User: The target is an actinomycete MinD-like ATPase, annotated as involved in chromosome partitioning or flagellar assembly.

Its sequence: MLIAVCSLKGSPGVTTLTTALGARWPGQENPIVVEADPAGGDLMARFRLPESPGLVSLAAAARGRGGTDPNLLARHTQLLPGGLRVVLGPVGAEQARAALSVLAVGASSPLRRAADQLGIAVIVDCGRADPGSPTFPIIRSADAMLLVARPHDDELAHVALKLRAAQQWSRKPCLVLVGDGYPTAEVSQVLGIPVMGRIPRDDKGAAVLCGQGNGRHGPARSTLGRAAAKIALNAYAHWHAANNPGGTRGLHLRLAVPGEPVSGAALQPHGPQTRNGATP

The starting minibinder, 90 residues long: SDYDDKKFNDANEILVKQLRKTYDSVGDEKKFKKNFKKLVDLSKFFLKKLSGKAKRRLKLLIKIMKIIVKEELGGYFGDDDKDYNKFMNL

This is the structural model for those sequences.
């Protein structure tokens, strides 16, 4: 399973959600977190890890012999203290973008090939999904897109406007809400997009879930830990339910910018699916 | 809650379609002004008609539409446009 995690208006909560999902992913699947933010990665400095292996070494190997090996991604991971496998993004944006120019190639990518393996979950931190972002091939090839937003008027309007570019995005965008604001049900109904859950603004809590500190285990019962476990199950259930389309509607607009063509595909409704408070 | 969901969804569909009509008419000043006035009138109508949960959702939809109108359509209004000011004060 390939999951793209991104935001539209900065990245508050993208890295938090990505790492928390990895730490709390269902035990029947093997998670790999990939730092693919074009602005650079945070986890190398956070966990004081070596620069290599990571995204840069993966890009180099992808150009060489064995670059089509579905196990290539796993060979470029490092372990966080809690046992989560991570492909580290470089600190520098120039190196991150250079690596992504090789790796962000849609169906041919090492990320997609790894995610096609049974029992593998590849969870990708795509950072901010700007129109020029080199991560769009990853987002388009993903099985699920988790869009991180604060449940506030301005961010929700920005989400509604940007969903008109559906041809650049996954066919199945979902929301994850960060912090306090409008209730989940109201957001889901108004936007016509499933909300997988809500997380606190807690970057330190995400590192603790990954084993930062004196122990190798974070508090799974924390607000973030419980929210991440629930979101992981909801996202998994949503992806499987996607083969059973329901007739739901919402605020998913195709707005014409003066001089731009209007696409009918961008006006397709992305209605709220079955409201999922839990997965079996 | 199925009743409240249906009431809101019907209002949402009407308002979103009217916003699309307004947006698609920016090249024709008379048509644009007529379509925007209709968006305002429909928004006022549903704010009076809906109650409880459906009204809370409608208020969120209208807030989002205000931001969209300001950011994407703001350049097509004259200074002190009466219908624009009415909409922004909903």
């Amino acid at each position: 399973m390939l999951i793209a995690v991104c935001s539209l208006k900065g990245s508050p909560g993208v890295t938090t959600l990505t790492t928390a999902l990895g730490a709390r992913w269902p035990g029947q699947e093997n998670p790999i977190v990939v730092e693919a933010d074009p602005a650079g990665g945070d986890l190398m400095a956070r966990f004081r890890l070596p620069e290599s292996p990571g995204l840069v070494s993966l890009a180099a190997a992808a150009r060489g012999r064995g670059g089509t090996d579905p196990n290539l991604l796993a060979r470029h991971t490092q372990l966080l203290p809690g046992g989560l496998r991570v492909v580290l993004g470089p600190v520098g944006a120039e190196q991150a973008r250079a690596a992504l120019s090789v790796l962000a190639v849609g169906a041919s990518s090492p990320l997609r090939r790894a995610a096609d393996q049974l029992g593998i979950a590849v969870i990708v931190d795509c950072g901010r999904a700007d129109p020029g972002s080199p991560t769009f091939p990853i987002i388009r090839s993903a099985d699920a897109m988790l869009l991180v937003a604060r449940p506030h008027d301005d961010e929700l309007a920005h989400v509604a406007l940007k969903l008109r570019a559906a041809q650049q995005w996954s066919r199945k965008p979902c929301l994850v809400l960060v912090g306090d604001g409008y209730p989940t049900a109201e957001v889901s109904q108004v936007l016509g997009i499933p909300v997988m859950g809500r997380i606190p603004r807690d970057d330190k809590g995400a590192a603790v879930l990954c084993g930062q500190g004196n122990g190798r285990h974070g508090p799974a019962r924390s607000t973030l830990g419980r929210a991440a476990a629930k979101i992981a199950l909801n996202a998994y259930a949503h992806w499987h339910a996607a083969n059973n389309p329901g007739g739901t509607r919402g605020l998913h607009l195709r707005l014409a910018v003066p001089g731009e063509p209007v696409s009918g595909a961008a006006l397709q409704p992305h209605g709220p699916q079955t409201r999922n408070g839990a997965t079996p | 809650s199925d009743y409240d969901d249906k009431k809101f969804n019907d209002a949402n569909e009407i308002l979103v379609k009217q916003l699309r009509k307004t947006y698609d008419s920016v090249g024709d000043e008379k048509k644009f002004k007529k379509n925007f006035k209709k968006l305002v009138d429909l928004s006022k109508f549903f704010l009076k008609k809906l109650s409880g949960k459906a009204k809370r959702r409608l208020k969120l939809l209208i807030k989002i539409m205000k931001i969209i109108v300001k950011e994407e359509l703001g350049g097509y209004f004259g200074d002190d446009d009466k219908d624009y000011n009415k909409f922004m004060n909903l």

Where is the site?

Reply: It spans two helical stretches of the target, D153 to R164 and E186 to V190, plus loop residues K9 and Y182. Structures and binding effects alike are predictions from modelled interfaces, not measurements. Each mutant is compared with the template, the best design so far.

User: What does Y23I/R57L do to the starting binder?

Reply: It is predicted to bind far more tightly and becomes the template. The start has no reliable placement on the target, whereas L57, in binder helix 3, now rests against target E186, Q189 and V190. I23, in helix 1, makes no consistent contact. Leucine plausibly suits the nonpolar V190 better than arginine does, but either edit could contribute.

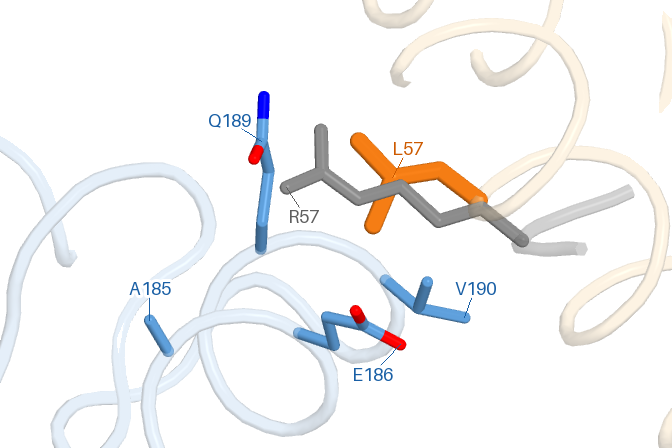
R57L, with the old side chain gray, the new one orange, and target A185, E186, Q189 and V190 blue. Dashes in these pictures mark polar contacts in a single prediction; some don't hold up in repeat predictions, and the text doesn't count them.

User: What about K63R, also in helix 3?

Reply: Predicted binding is about the same, so the template keeps K63. Although the binder shifts, either long, positive side chain lies against target D153 and hydrogen-bonds to Y182.

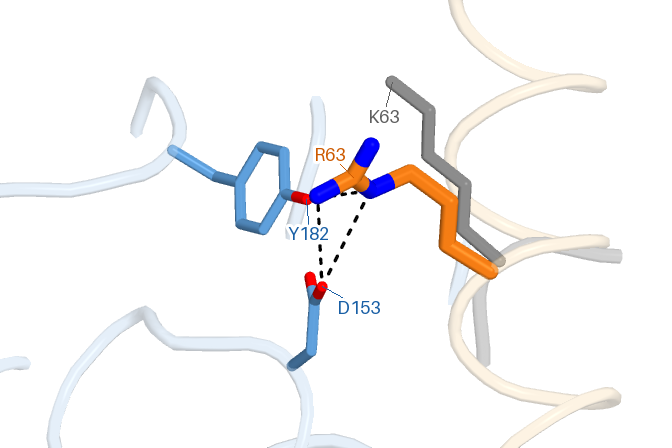
K63R beside target D153 and Y182.

User: And L57A/E71V, in the same helix?

Reply: This mutant is predicted to bind more weakly and is dropped. Alanine hardly reaches target E186, Q189 and V190, the binder moves, and its N12 loses a hydrogen bond to the V190 backbone. V71 meets target L161, where E71 had no lasting contact, but that apparently cannot offset the losses.

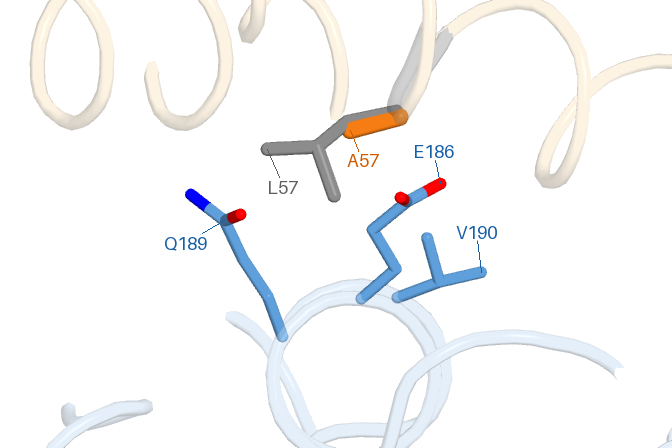
L57A near target E186, Q189 and V190, with the old binder overlaid on the new pose.

User: How does L60Q/L61I fare?

Reply: It is predicted to bind far worse, and the template stands. In helix 3, L60 lay against target Y182, E186 and V190, and L61 against V190; the mutant has no dependable pose. A polar amide may suit that patch poorly, or isoleucine's branching may spoil the fit.

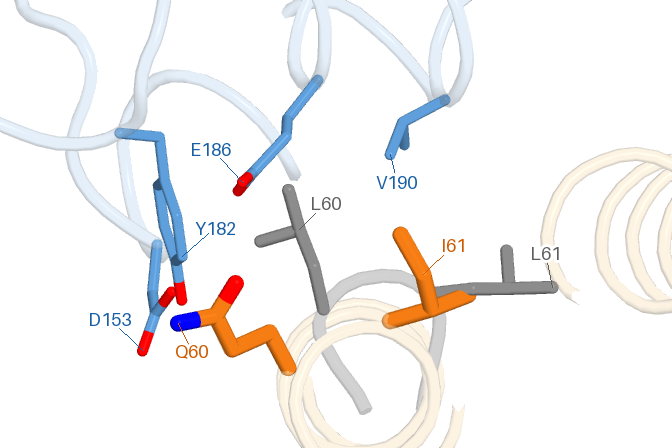
L60Q/L61I with target D153, Y182, E186 and V190.

User: What happens with R20E/I67V?

Reply: The pair is predicted to bind better, and both edits enter the template. R20, in helix 1, held a positive charge near target R164, so glutamate probably relieves repulsion, though in the shifted pose it only grazes target L255. In helix 3, V67 keeps isoleucine's contacts with target D153 and A157 but here misses D154. The two contributions cannot be separated.

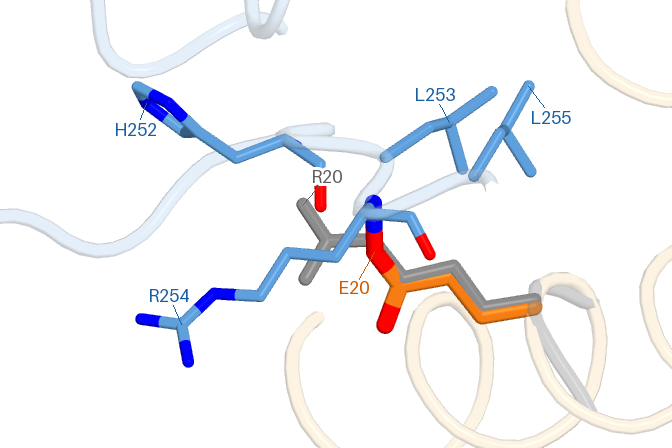
R20E near target H252 to L255, with the old binder overlaid on the new pose.

User: And I23V/I68V?

Reply: It is predicted to bind much more weakly, so both isoleucines stay. Position 23 has no regular target partner either way. I68, in helix 3, touched target A157 and L161; the shorter valine reaches only L161, and the binder moves. Lost nonpolar contact is a likely cause, though V23 could affect the binder's own fold.

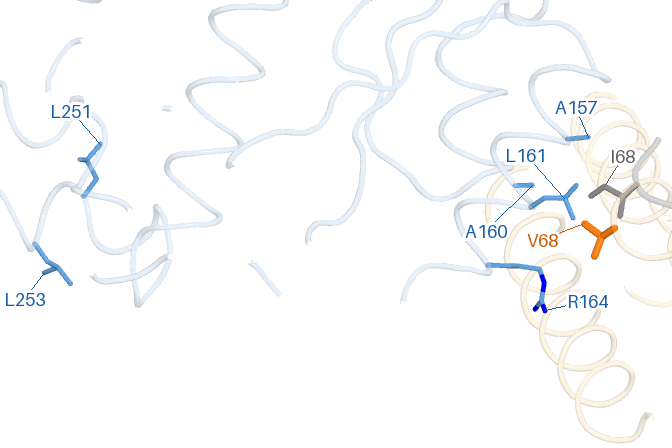
I68V with target A157, A160, L161 and R164.

User: What does L57N/L60R do?

Reply: This mutant is predicted to bind far worse and is set aside. The leucines together covered target Y182, E186 and V190, and without them no convincing placement emerges. That patch seems to need nonpolar cover, despite the charge on E186.

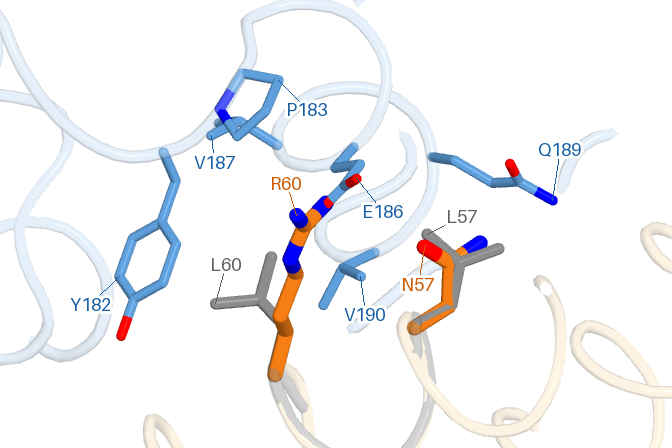
L57N/L60R overlaid on the earlier pose, near target Y182, E186, Q189 and V190.

User: How about E20K/E71D?

Reply: It is predicted to bind worse, leaving the template unchanged. As the binder shifts, K20 lies against target R164, bringing like charges together again. E71 hydrogen-bonded to target H158 in this template, while the shorter aspartate finds no stable partner. Either could explain the decline.

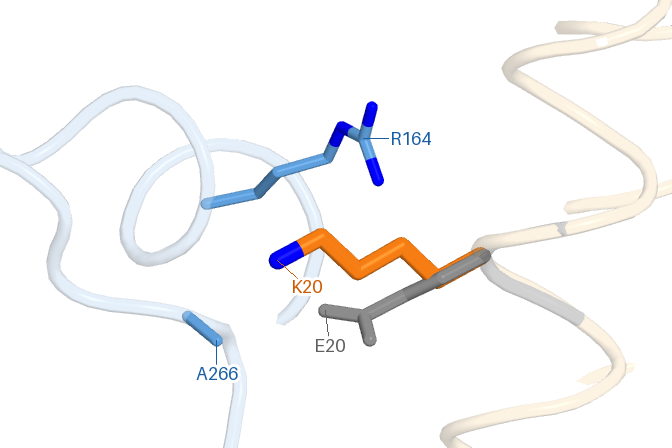
E20K near target R164 and A266, with the old binder overlaid on the new pose.

User: And I23M/F45K?

Reply: It is predicted to bind about equally well, and neither edit is kept. The pose changes, but M23 merely brushes target L161, and position 45, in helix 2, has no persistent contact as either residue.

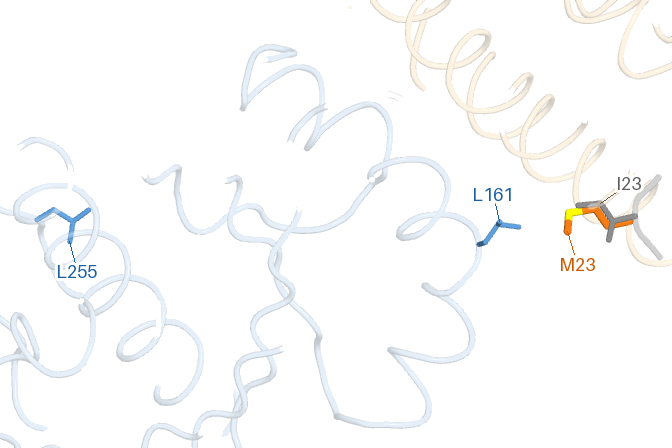
I23M with target L161 and L255.

User: What comes of L60M?

Reply: It is predicted to bind more tightly and becomes the template. Methionine retains leucine's contacts with target Y182, E186 and V190 and adds V187. Its longer, flexible chain probably fills the patch more fully while remaining nonpolar.

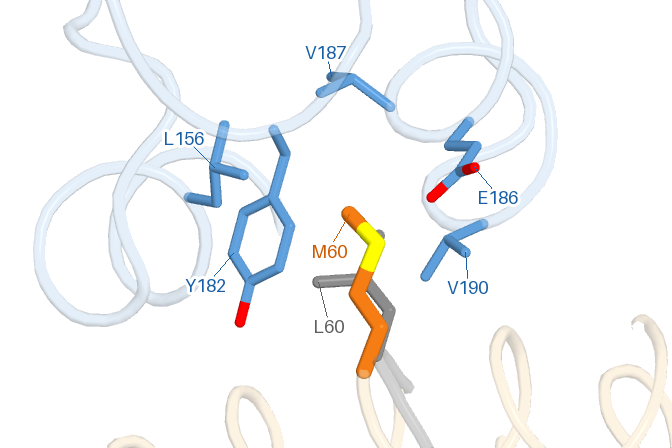
L60M among target L156, Y182, E186, V187 and V190.

User: What about I64F, in helix 3?

Reply: The mutant is predicted to bind far more weakly, so I64 stays. The ring keeps target L156 and A157 and adds A160, V190 and L191, but the binder shifts. Its K63 gains a salt bridge to target D153, I68 meets A160, and E71 meets L161. Meanwhile binder M60 loses V187, V67 loses D153, and I68 loses A157. The bulk seems to displace well-fitted neighbours, which the new contacts do not make up for.

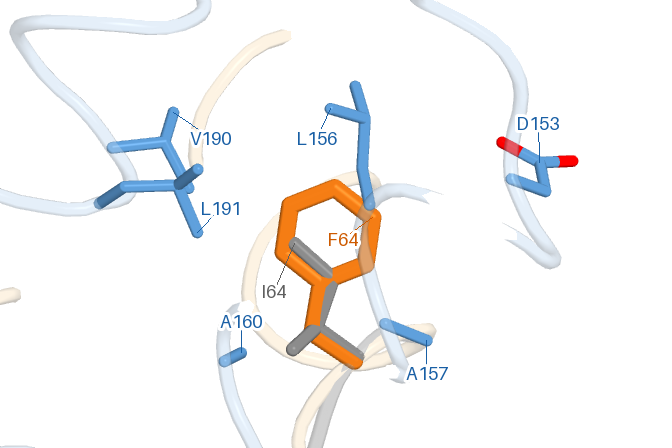
I64F near target L156, A157, A160, V190 and L191, with the old binder overlaid on the new pose.

User: And N9S, in helix 1?

Reply: Predicted binding hardly changes, and the template keeps N9. The pose shifts, and target Q189 loses both its hydrogen bond from binder N9 and its contact with F8. Binder N12 gains a hydrogen bond to the Q189 backbone, which may compensate.

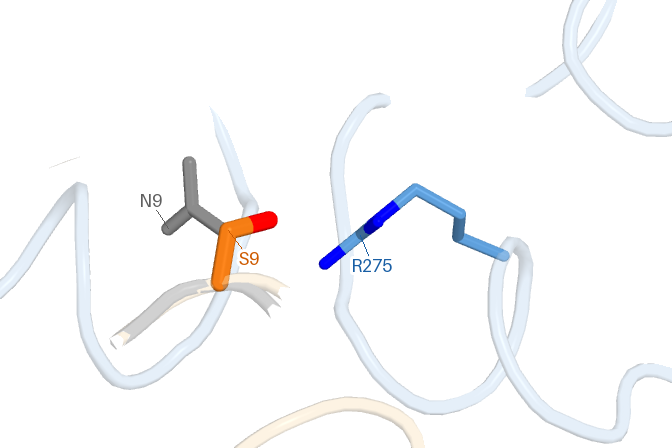
N9S with target R275, the old binder overlaid on the new pose.

User: How does F8A/I68K do?

Reply: It is predicted to bind much worse and is not kept. F8, in helix 1, covered target Q189 and V190, while alanine only skims Q189. K68 retains target L161 but loses A157, and brings a charge to a nonpolar surface. Both edits may cost packing, even though binder K63 gains contact with target D153 in the altered pose.

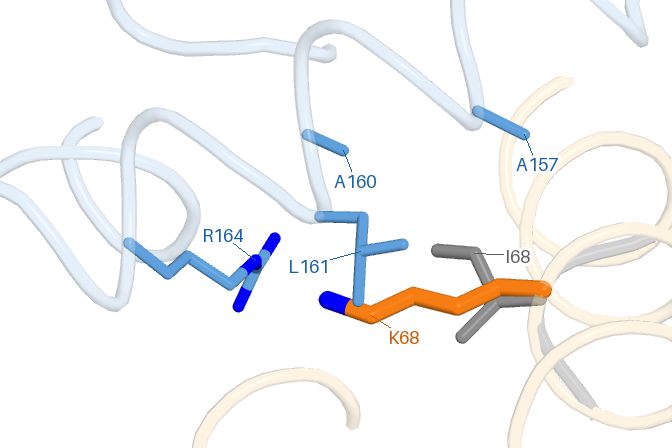
I68K near target A157, A160, L161 and R164, with the old binder overlaid on the new pose.

User: What about R56K/M60R?

Reply: This pair is predicted to bind far more weakly, so the template holds. In helix 3, R56 formed a salt bridge with target E186, which lysine scarcely reaches. With the binder repositioned, R60 takes over that bridge, hydrogen-bonds to target Y182 and still touches V190, but loses V187. The new polar contacts seem a poor trade for methionine's fit plus the original bridge.

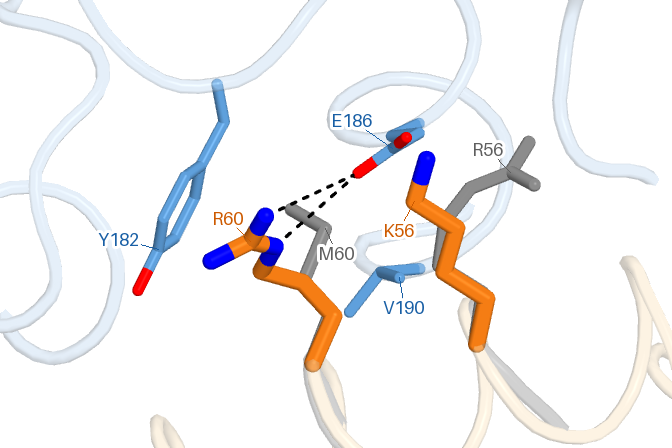
R56K/M60R near target Y182, E186 and V190, with the old binder overlaid on the new pose.

User: And F8L/I68M?

Reply: It is predicted to bind far worse, and neither edit carries forward. L8 keeps target Q189 but loses V190. M68 retains target A157 and L161 and adds A160, so its contacts show no obvious defect. Losing the aromatic ring, isoleucine's shape or both may be responsible.

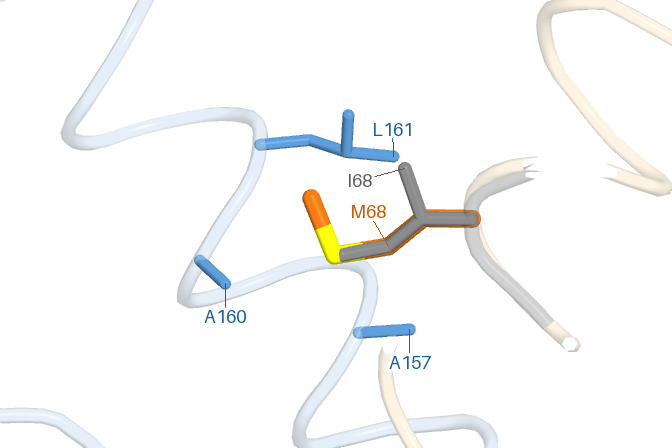
I68M with target A157, A160 and L161.

User: Which design ranks best overall?

Reply: The one carrying R20E/Y23I/R57L/L60M/I67V. It is predicted to bind far more tightly than the start, with a confidently modelled interface.

Its sequence: SDYDDKKFNDANEILVKQLEKTIDSVGDEKKFKKNFKKLVDLSKFFLKKLSGKAKRLLKMLIKIMKVIVKEELGGYFGDDDKDYNKFMNL

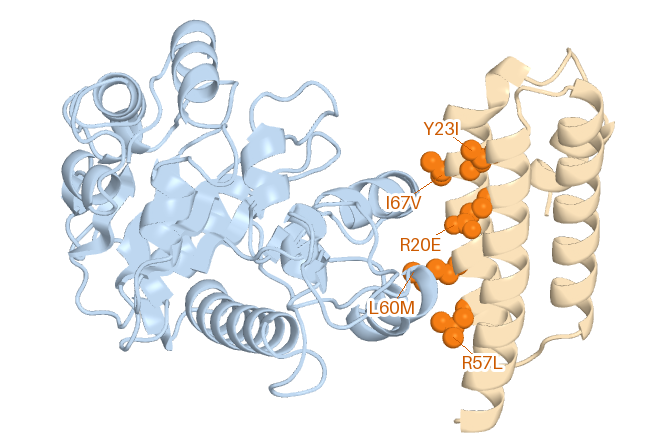
The whole final complex, target pale blue and binder pale orange, with side chains that differ from the start as orange spheres.

User: What does this target want from a binder?

Reply: The predictions favor a nonpolar face on binder helix 3. L57, M60 and L61 cover the target patch of Y182, E186, V187 and V190, with methionine preferred to leucine at 60. Binder I64, V67 and I68 gather around target A157, reaching L156, D153 and L161 respectively. From helix 1, the aromatic F8 covers target Q189 and V190.

Around that core, they favor complementary polar groups: binder R56 pairs with target E186, the acidic E20 and D24 face target R164, D5 and N9 hydrogen-bond to target Q189, and N12 bonds to the V190 backbone. K63R, N9S and I23M/F45K are tolerated.

They disfavor a bulky ring at binder position 64. With less certainty, because these edits come in pairs, they also argue against small or polar residues at 57, polar or charged ones at 60, a positive charge at 20, shrinking F8, and replacing I68 with valine, lysine or methionine.